# Mutations in a minibinder designed against ThiS

The target is ThiS from Bacillota, a small sulfur-carrier protein of thiamine biosynthesis.

Target sequence: MKVQVYPPPFAKLKDLDEDGMLILEAGATLYTVYRRLWIPLALQPLVICNVNYERVKMKTRLRDGDIISFILPLAGG

Starting binder sequence: SEAEIITYQIKRYVAEYDAQLMKIARKIEASDDEEDEEDIRLEKELDELIKEIKATLMAMIRALKAAQ

The predicted pose of the binder on its target:
């Protein structure tokens, strides 16, 4: 399945295609996305991660065409 | 500089705890039953660690801003 990702600035982007799409296996969760983008879970409290514009649990199973957005509320610094 | 030292300390802190958080997260991911008592306990453990990490990171970020 493919998901659209709007990554945080410190993510590794090698697994995203030129359109920002990430290919995931069936049963993938937000934990999977963090791992694929090399986003440390210790930074989780500093970001807001939405799936289709909603806050969800990290273990929520993702579906084809989901939109995953990372927002840094402290980035305005 | 002081800002460079604090930035390095933040990176070390994040790396140290990321492995621990990832181990807990993988156990939660492996469970298909959200009502399992072990899964509930692991989620609480993860949440408490995240709260402590947030407090520590916010303090380090404040020190970084003051050093710049």
């Amino acid at each position: 399945m493919k998901v659209q990702v709007y990554p945080p600035p410190f993510a590794k982007l090698k697994d995203l295609d030129e359109d920002g799409m990430l290919i995931l296996e069936a049963g993938a969760t937000l934990y999977t996305v963090y791992r694929r983008l090399w986003i440390p879970l210790a930074l989780q409290p500093l970001v807001i991660c939405n799936v289709n514009y909603e806050r969800v649990k990290m273990k929520t199973r993702l579906r084809d065409g989901d939109i995953i957005s990372f927002i840094l509320p402290l980035a305005g610094g | 500089s002081e800002a460079e030292i604090i930035t390095y300390q933040i990176k070390r802190y994040v790396a140290e705890y990321d492995a621990q958080l990832m181990k807990i997260a993988r156990k939660i991911e492996a469970s298909d039953d959200e009502e399992d008592e072990e899964d509930i306990r692991l989620e609480k453990e993860l949440d408490e660690l995240i709260k402590e990490i947030k407090a520590t990171l916010m303090a380090m970020i404040r020190a970084l801003k003051a050093a710049q």

The site centers on a largely nonpolar stretch of the target: Pro40, Leu41, Ala42, Leu43, Gln44, Pro45 and Leu46. Beside it lie target Tyr31 and Arg35, on a helix, and Lys59, in a loop. The 68-residue binder meets this surface with two helices joined by a loop.

All structures here are computed, and every effect on binding is a prediction model's judgment of the interface, not a measurement. Each round mutates the reference, the best design so far, beginning with the starting binder.

## Round 1: D18A and E29Y

On binder helix 1, Asp18 rests against target Pro40 and hydrogen-bonds to the Leu41 backbone. Binder Glu29 hydrogen-bonds to target Thr29 and Thr32, contacts Tyr31 and forms a salt bridge with Arg35. The double mutant ranks far lower. The model cannot place it confidently, possibly because two polar anchors disappear together.

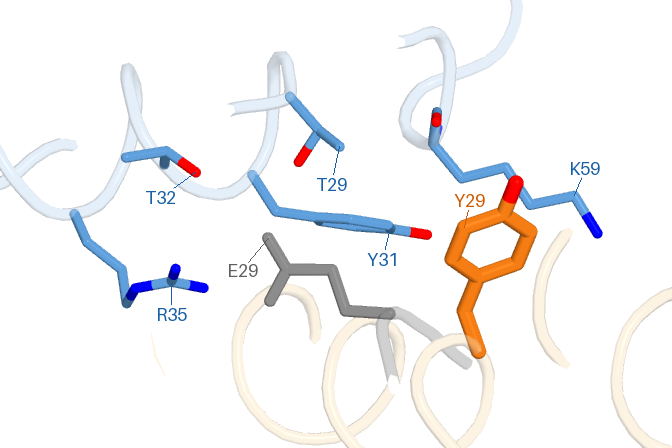
E29Y overlaid on the reference pose near target Thr29, Tyr31, Thr32 and Arg35, with the old side chain gray, the new one orange and target residues blue. In every panel, a dashed line is a polar contact in that particular model; the text goes by what most predictions agree on, which may be fewer bonds.

## Round 2: R26V and E29Y

E29Y is now paired with a mutation of binder Arg26, which lies against the like-charged target Arg35. The pair is predicted to be harmless but brings no gain, so the reference stays. Val26 grazes target Tyr31, while Tyr29 trades the polar bonds for packing against target Tyr31, Met58 and Lys59. This points to D18A as the problem in round 1, although R26V could be compensating here.

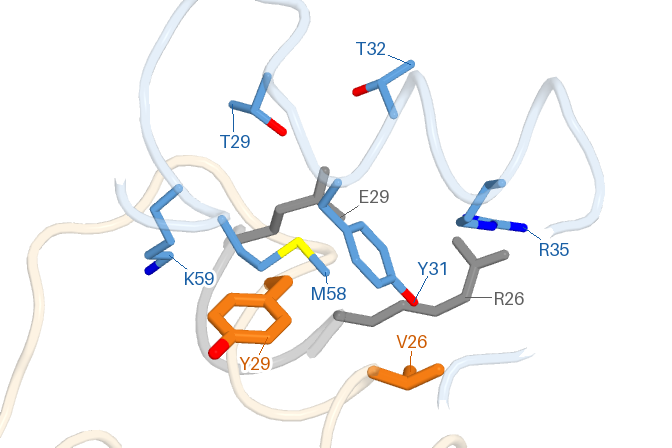
R26V and E29Y near target Tyr31, Arg35, Met58 and Lys59.

## Round 3: M22L and A25G

In helix 1, Met22 touches target Arg35 and Leu41, and binder Ala25 sits against target Tyr31. By the model, the variant is less likely to bind. No reliable pose emerges; glycine may loosen the helix, but its effect cannot be separated from leucine's.

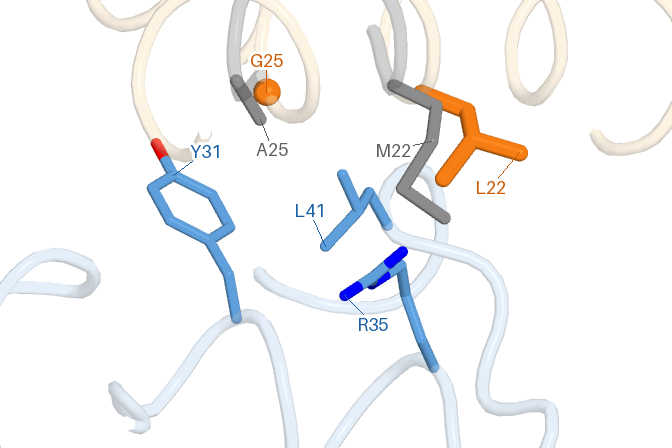
M22L and A25G beside target Tyr31, Arg35 and Leu41.

## Round 4: I50L

Ile50, on binder helix 2, contacts target Gln44 and Pro45. With leucine the modelled interaction gets stronger, and this variant becomes the reference. Leu50 retains only target Pro45, while binder Met58 now reaches target Leu46. Leucine suits helices better than β-branched isoleucine and may let this one settle more favorably.

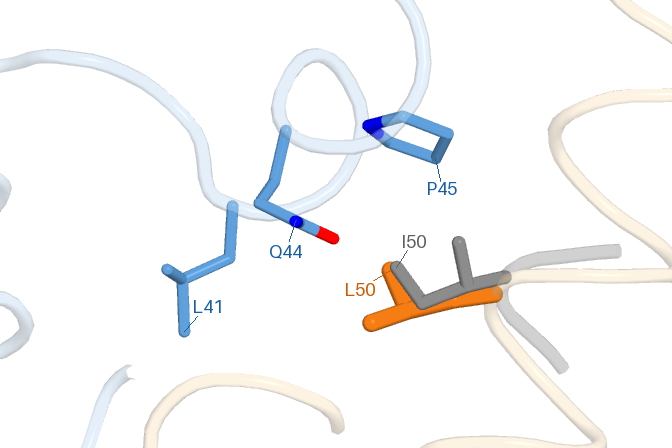
I50L beside target Leu41, Gln44 and Pro45.

## Round 5: E29R and E43D

Binder Glu29 and Glu43 (helix 2) form salt bridges with target Arg35 and Lys59, respectively. Mutating both is predicted to be harmful. Asp43 pairs with target Lys57 and Lys59, but binder Arg29 finds no lasting partner. Repulsion from target Arg35 is a plausible cause, though neither mutation is tested alone.

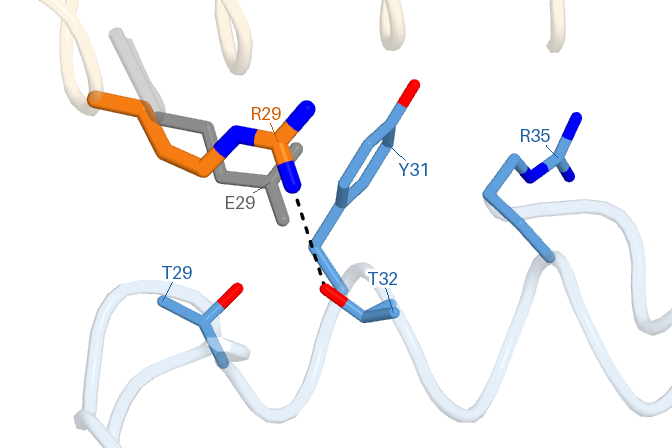
E29R near target Thr29, Tyr31, Thr32 and Arg35.

## Round 6: L57R and K65Y

Further along helix 2, Leu57 lies against target Leu46, and binder Lys65 only brushes target Ala75. This variant ranks far below the reference. Its placement is uncertain, perhaps because arginine brings a charge into a nonpolar contact.

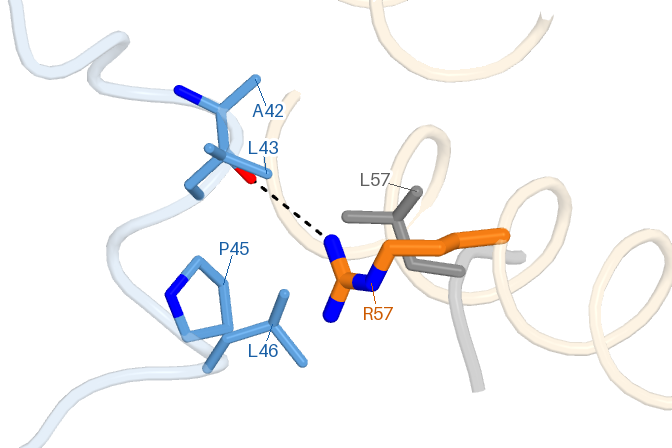
L57R near target Ala42, Leu43, Pro45 and Leu46.

## Round 7: M22Y and L57F

Aromatic rings replace binder Met22, which contacts target Arg35 and Leu41, and binder Leu57, which contacts target Leu46. The model finds binding much less likely. It settles on no dependable arrangement, and either ring could be crowding the interface.

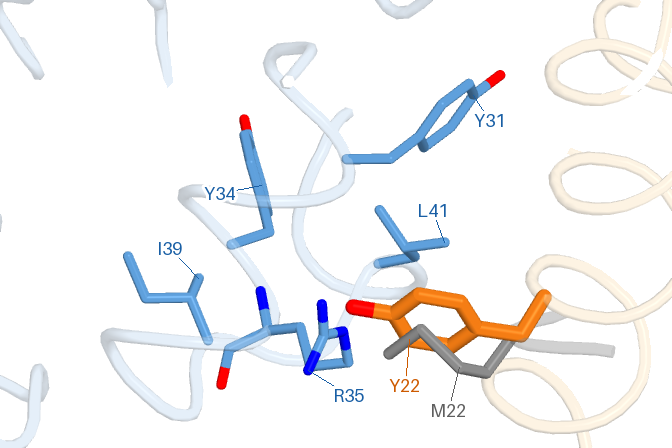
M22Y among target Tyr31, Tyr34, Arg35 and Leu41.

## Round 8: V14W

Val14 of binder helix 1 nestles against target Pro40, Ala42 and Leu43. Tryptophan here is predicted to be very harmful. The binder no longer docks with confidence, suggesting that the space cannot hold an indole ring.

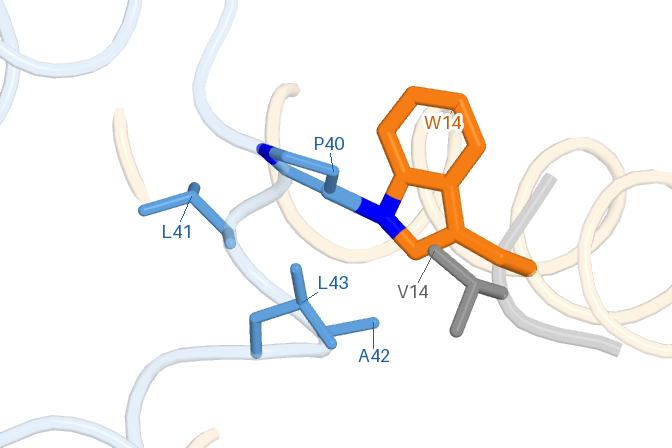
V14W beside target Pro40, Leu41, Ala42 and Leu43.

## Round 9: L46Y

The binder's own Leu46, on helix 2, touches target Tyr31. The tyrosine variant ranks far higher and becomes the reference. Tyr46 keeps that contact and both packs against and hydrogen-bonds to target Gln44, which binder Leu50 also reaches. A ring with a polar tip probably suits this mixed aromatic and amide surface, outweighing packing lost by binder Val14 and Met22.

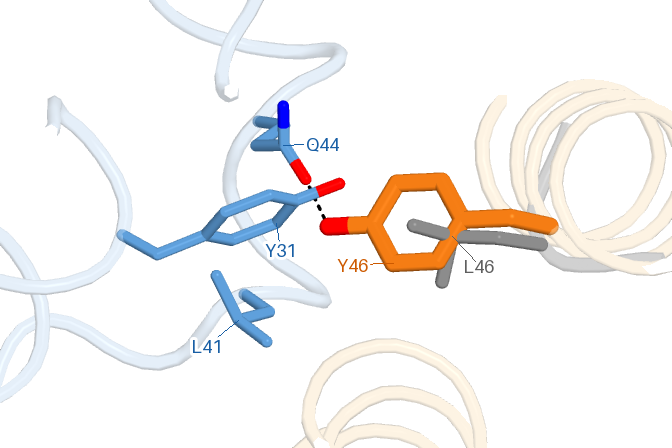
L46Y near target Tyr31, Leu41 and Gln44.

## Round 10: I28M

Ile28, late in binder helix 1, makes only glancing contact with target Tyr31. The modelled interaction gets much weaker with methionine. Met28 touches that tyrosine just as lightly, but target Arg35 switches its salt bridge from binder Glu29 to Asp18. This may signal a shifted helix, though the contacts do not explain so large a drop.

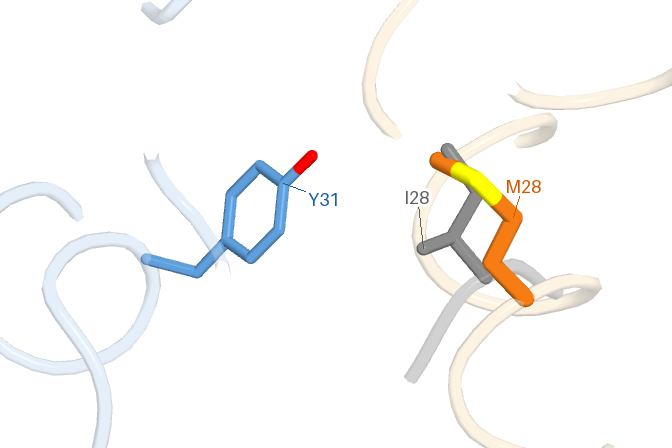
I28M beside target Tyr31.

## Round 11: I28W

The same isoleucine, at the edge of target Tyr31, becomes tryptophan. The result ranks far lower. Trp28 reaches target Lys59, but the salt bridges to target Arg35 and Lys59 from binder Glu29 and Glu43 break, with Glu43 turning to target Lys57. Binder Tyr46 also leaves target Tyr31. Both replacements at this position seem to disturb neighboring contacts.

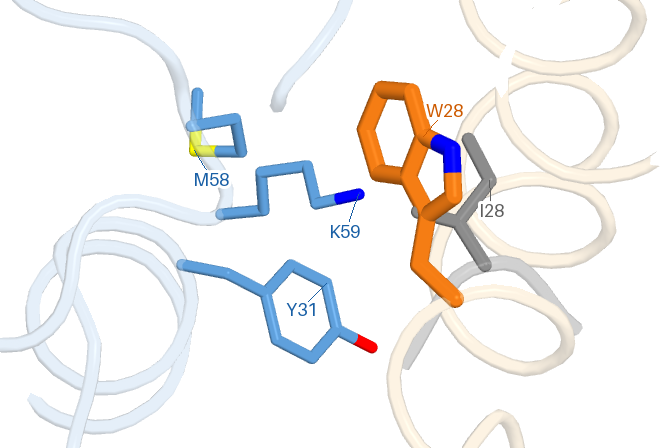
I28W near target Tyr31, Met58 and Lys59.

## Round 12: D18W and Y46N

Binder Asp18 hydrogen-bonds to the target Leu41 backbone, while binder Tyr46 spans target Tyr31 and Gln44. Replacing both makes binding far less likely, by the model. No trustworthy pose results, and either mutation could be responsible: tryptophan lacks the carboxylate, and asparagine lacks the ring.

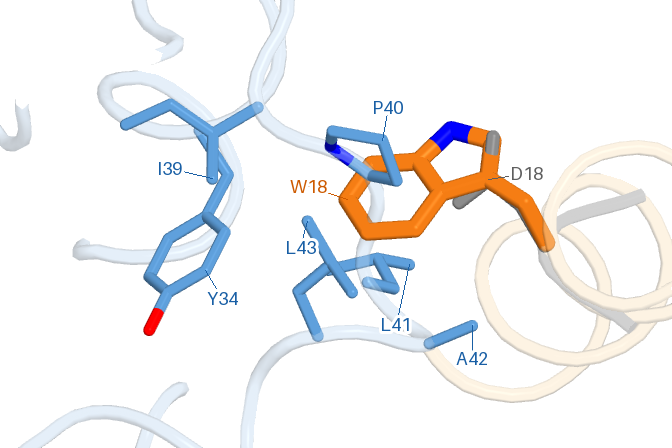
D18W overlaid on the reference pose near target Tyr34, Pro40, Leu41 and Ala42.

## Round 13: S31I and D39L

Ser31, in the binder loop, has no stable partner on the target, and Asp39 of helix 2 forms a salt bridge with target Lys59. The pair is predicted to be helpful and is carried forward. The Ile31 backbone hydrogen-bonds to target Lys59, binder Leu39 lies against that lysine, and binder Ile28 now rests on target Tyr31. Binder Glu43 also loses its bridge to the lysine, so packing on its aliphatic stem, together with the backbone bond, may more than replace charge pairing.

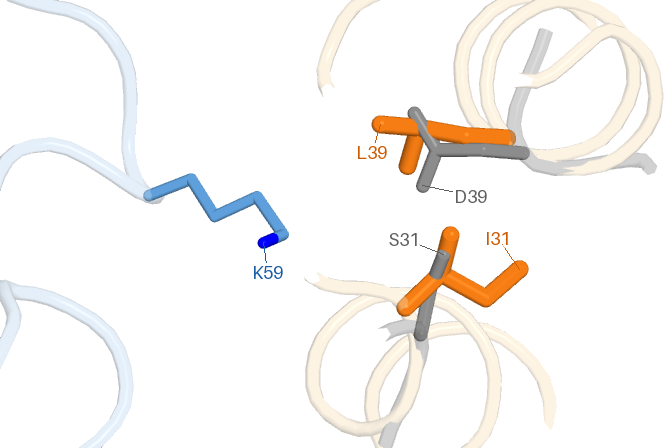
S31I and D39L around target Lys59.

## Round 14: L50D

Binder Leu50 covers target Gln44 and Pro45. With aspartate, the design ranks much lower. The model gives no convincing complex, probably because burying a carboxylate against proline costs hydration and offers little packing.

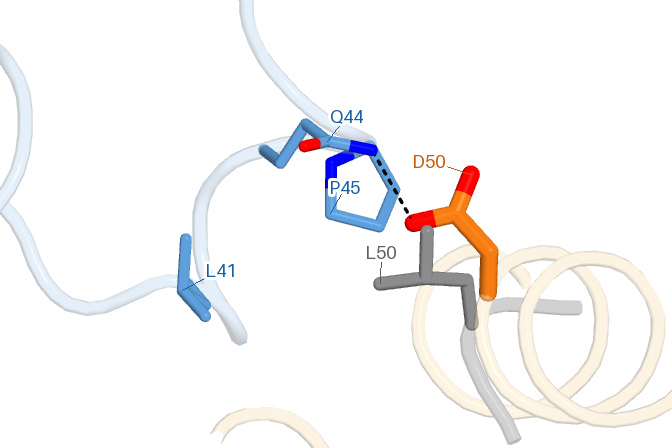
L50D near target Leu41, Gln44 and Pro45.

## Round 15: L57F and I61S

Leu57 and Ile61, a turn apart on binder helix 2, both contact target Leu46. The modelled interaction weakens. Phe57 touches target Leu43 as well as Leu46, whereas binder Ser61 makes no persistent contact. Lost isoleucine packing, a poorly fitting ring, or both could account for this.

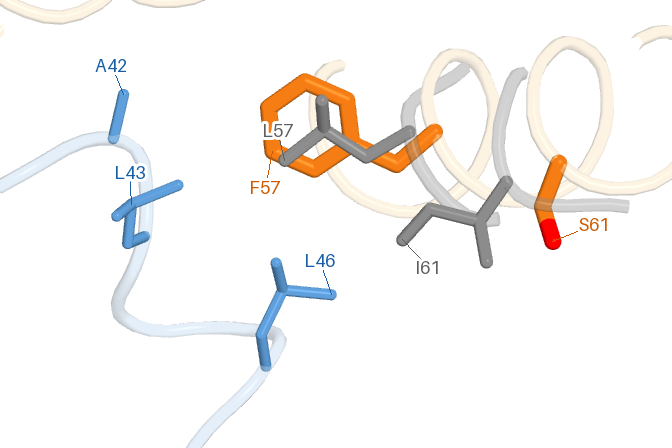
L57F and I61S near target Ala42, Leu43 and Leu46.

## Round 16: L50Y

Tyrosine replaces binder Leu50 over target Gln44 and Pro45. The mutation is predicted to be strongly harmful. Tyr50 keeps both partners, so the contacts offer no clear explanation. Given the isoleucine and aspartate results, the position appears to favor leucine's particular size and nonpolar shape.

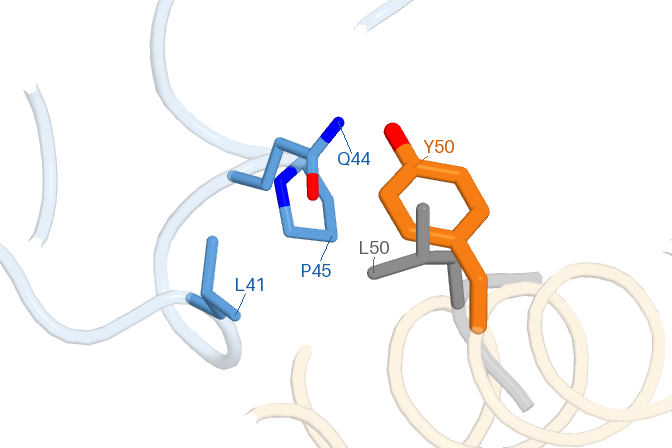
L50Y beside target Leu41, Gln44 and Pro45.

## Round 17: I53L and L57M

On binder helix 2, Ile53 and Leu57 touch target Ala42 and Leu46, respectively. This pair ranks far below the reference. Both contacts survive, and Leu53 adds target Pro45. Binder Arg26 comes close to target Arg35, which may add repulsion, but the size of the loss is unexplained.

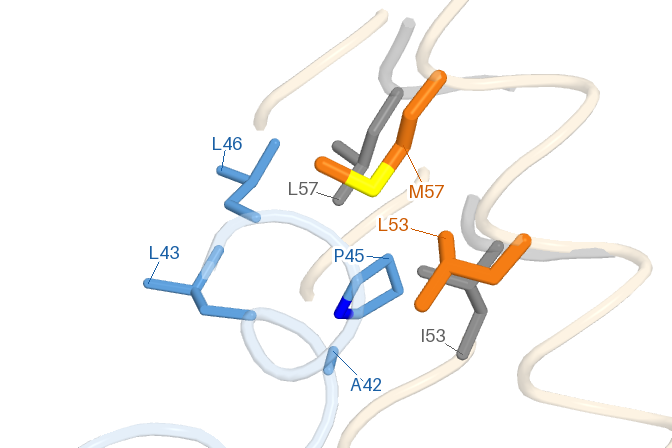
I53L and L57M near target Ala42, Leu43, Pro45 and Leu46.

## The final design: S31I, D39L, L46Y and I50L

The best design is the round 13 variant, which carries four mutations and ranks far higher than the start. Its interface is predicted with confidence.

Final binder sequence: SEAEIITYQIKRYVAEYDAQLMKIARKIEAIDDEEDEELIRLEKEYDELLKEIKATLMAMIRALKAAQ

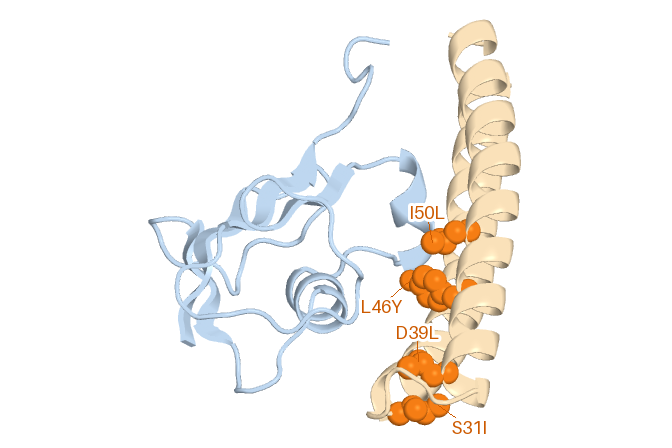
The final complex, with the target pale blue, the binder pale orange and side chains that differ from the start as orange spheres.

## What ThiS wants from a binder

The predictions favor aliphatic side chains along the target's Pro40–Leu46 stretch, supplied by binder Val14, Leu21, Leu50, Ile53, Leu57 and Ile61. Binder Asp18 adds a hydrogen bond to the target backbone and appears worth keeping, although it is only ever mutated alongside another residue.

The largest predicted gain comes from tyrosine at binder position 46, which engages both target Tyr31 and Gln44. Nearby, binder Ala25 and Ile28 cover target Tyr31, and binder Glu29 pairs with target Arg35, though tyrosine is tolerated there alongside R26V. Around target Lys59, the model prefers binder Ile31 and Leu39 together to the original serine and aspartate.

The predictions argue against tryptophan at binder position 14, methionine or tryptophan at 28, and aspartate or tyrosine at 50. Paired mutations also caution against arginine at 29 and against replacing Leu57. Bulk alone is not rewarded: a larger side chain seems to help only where both its shape and its polarity match the target.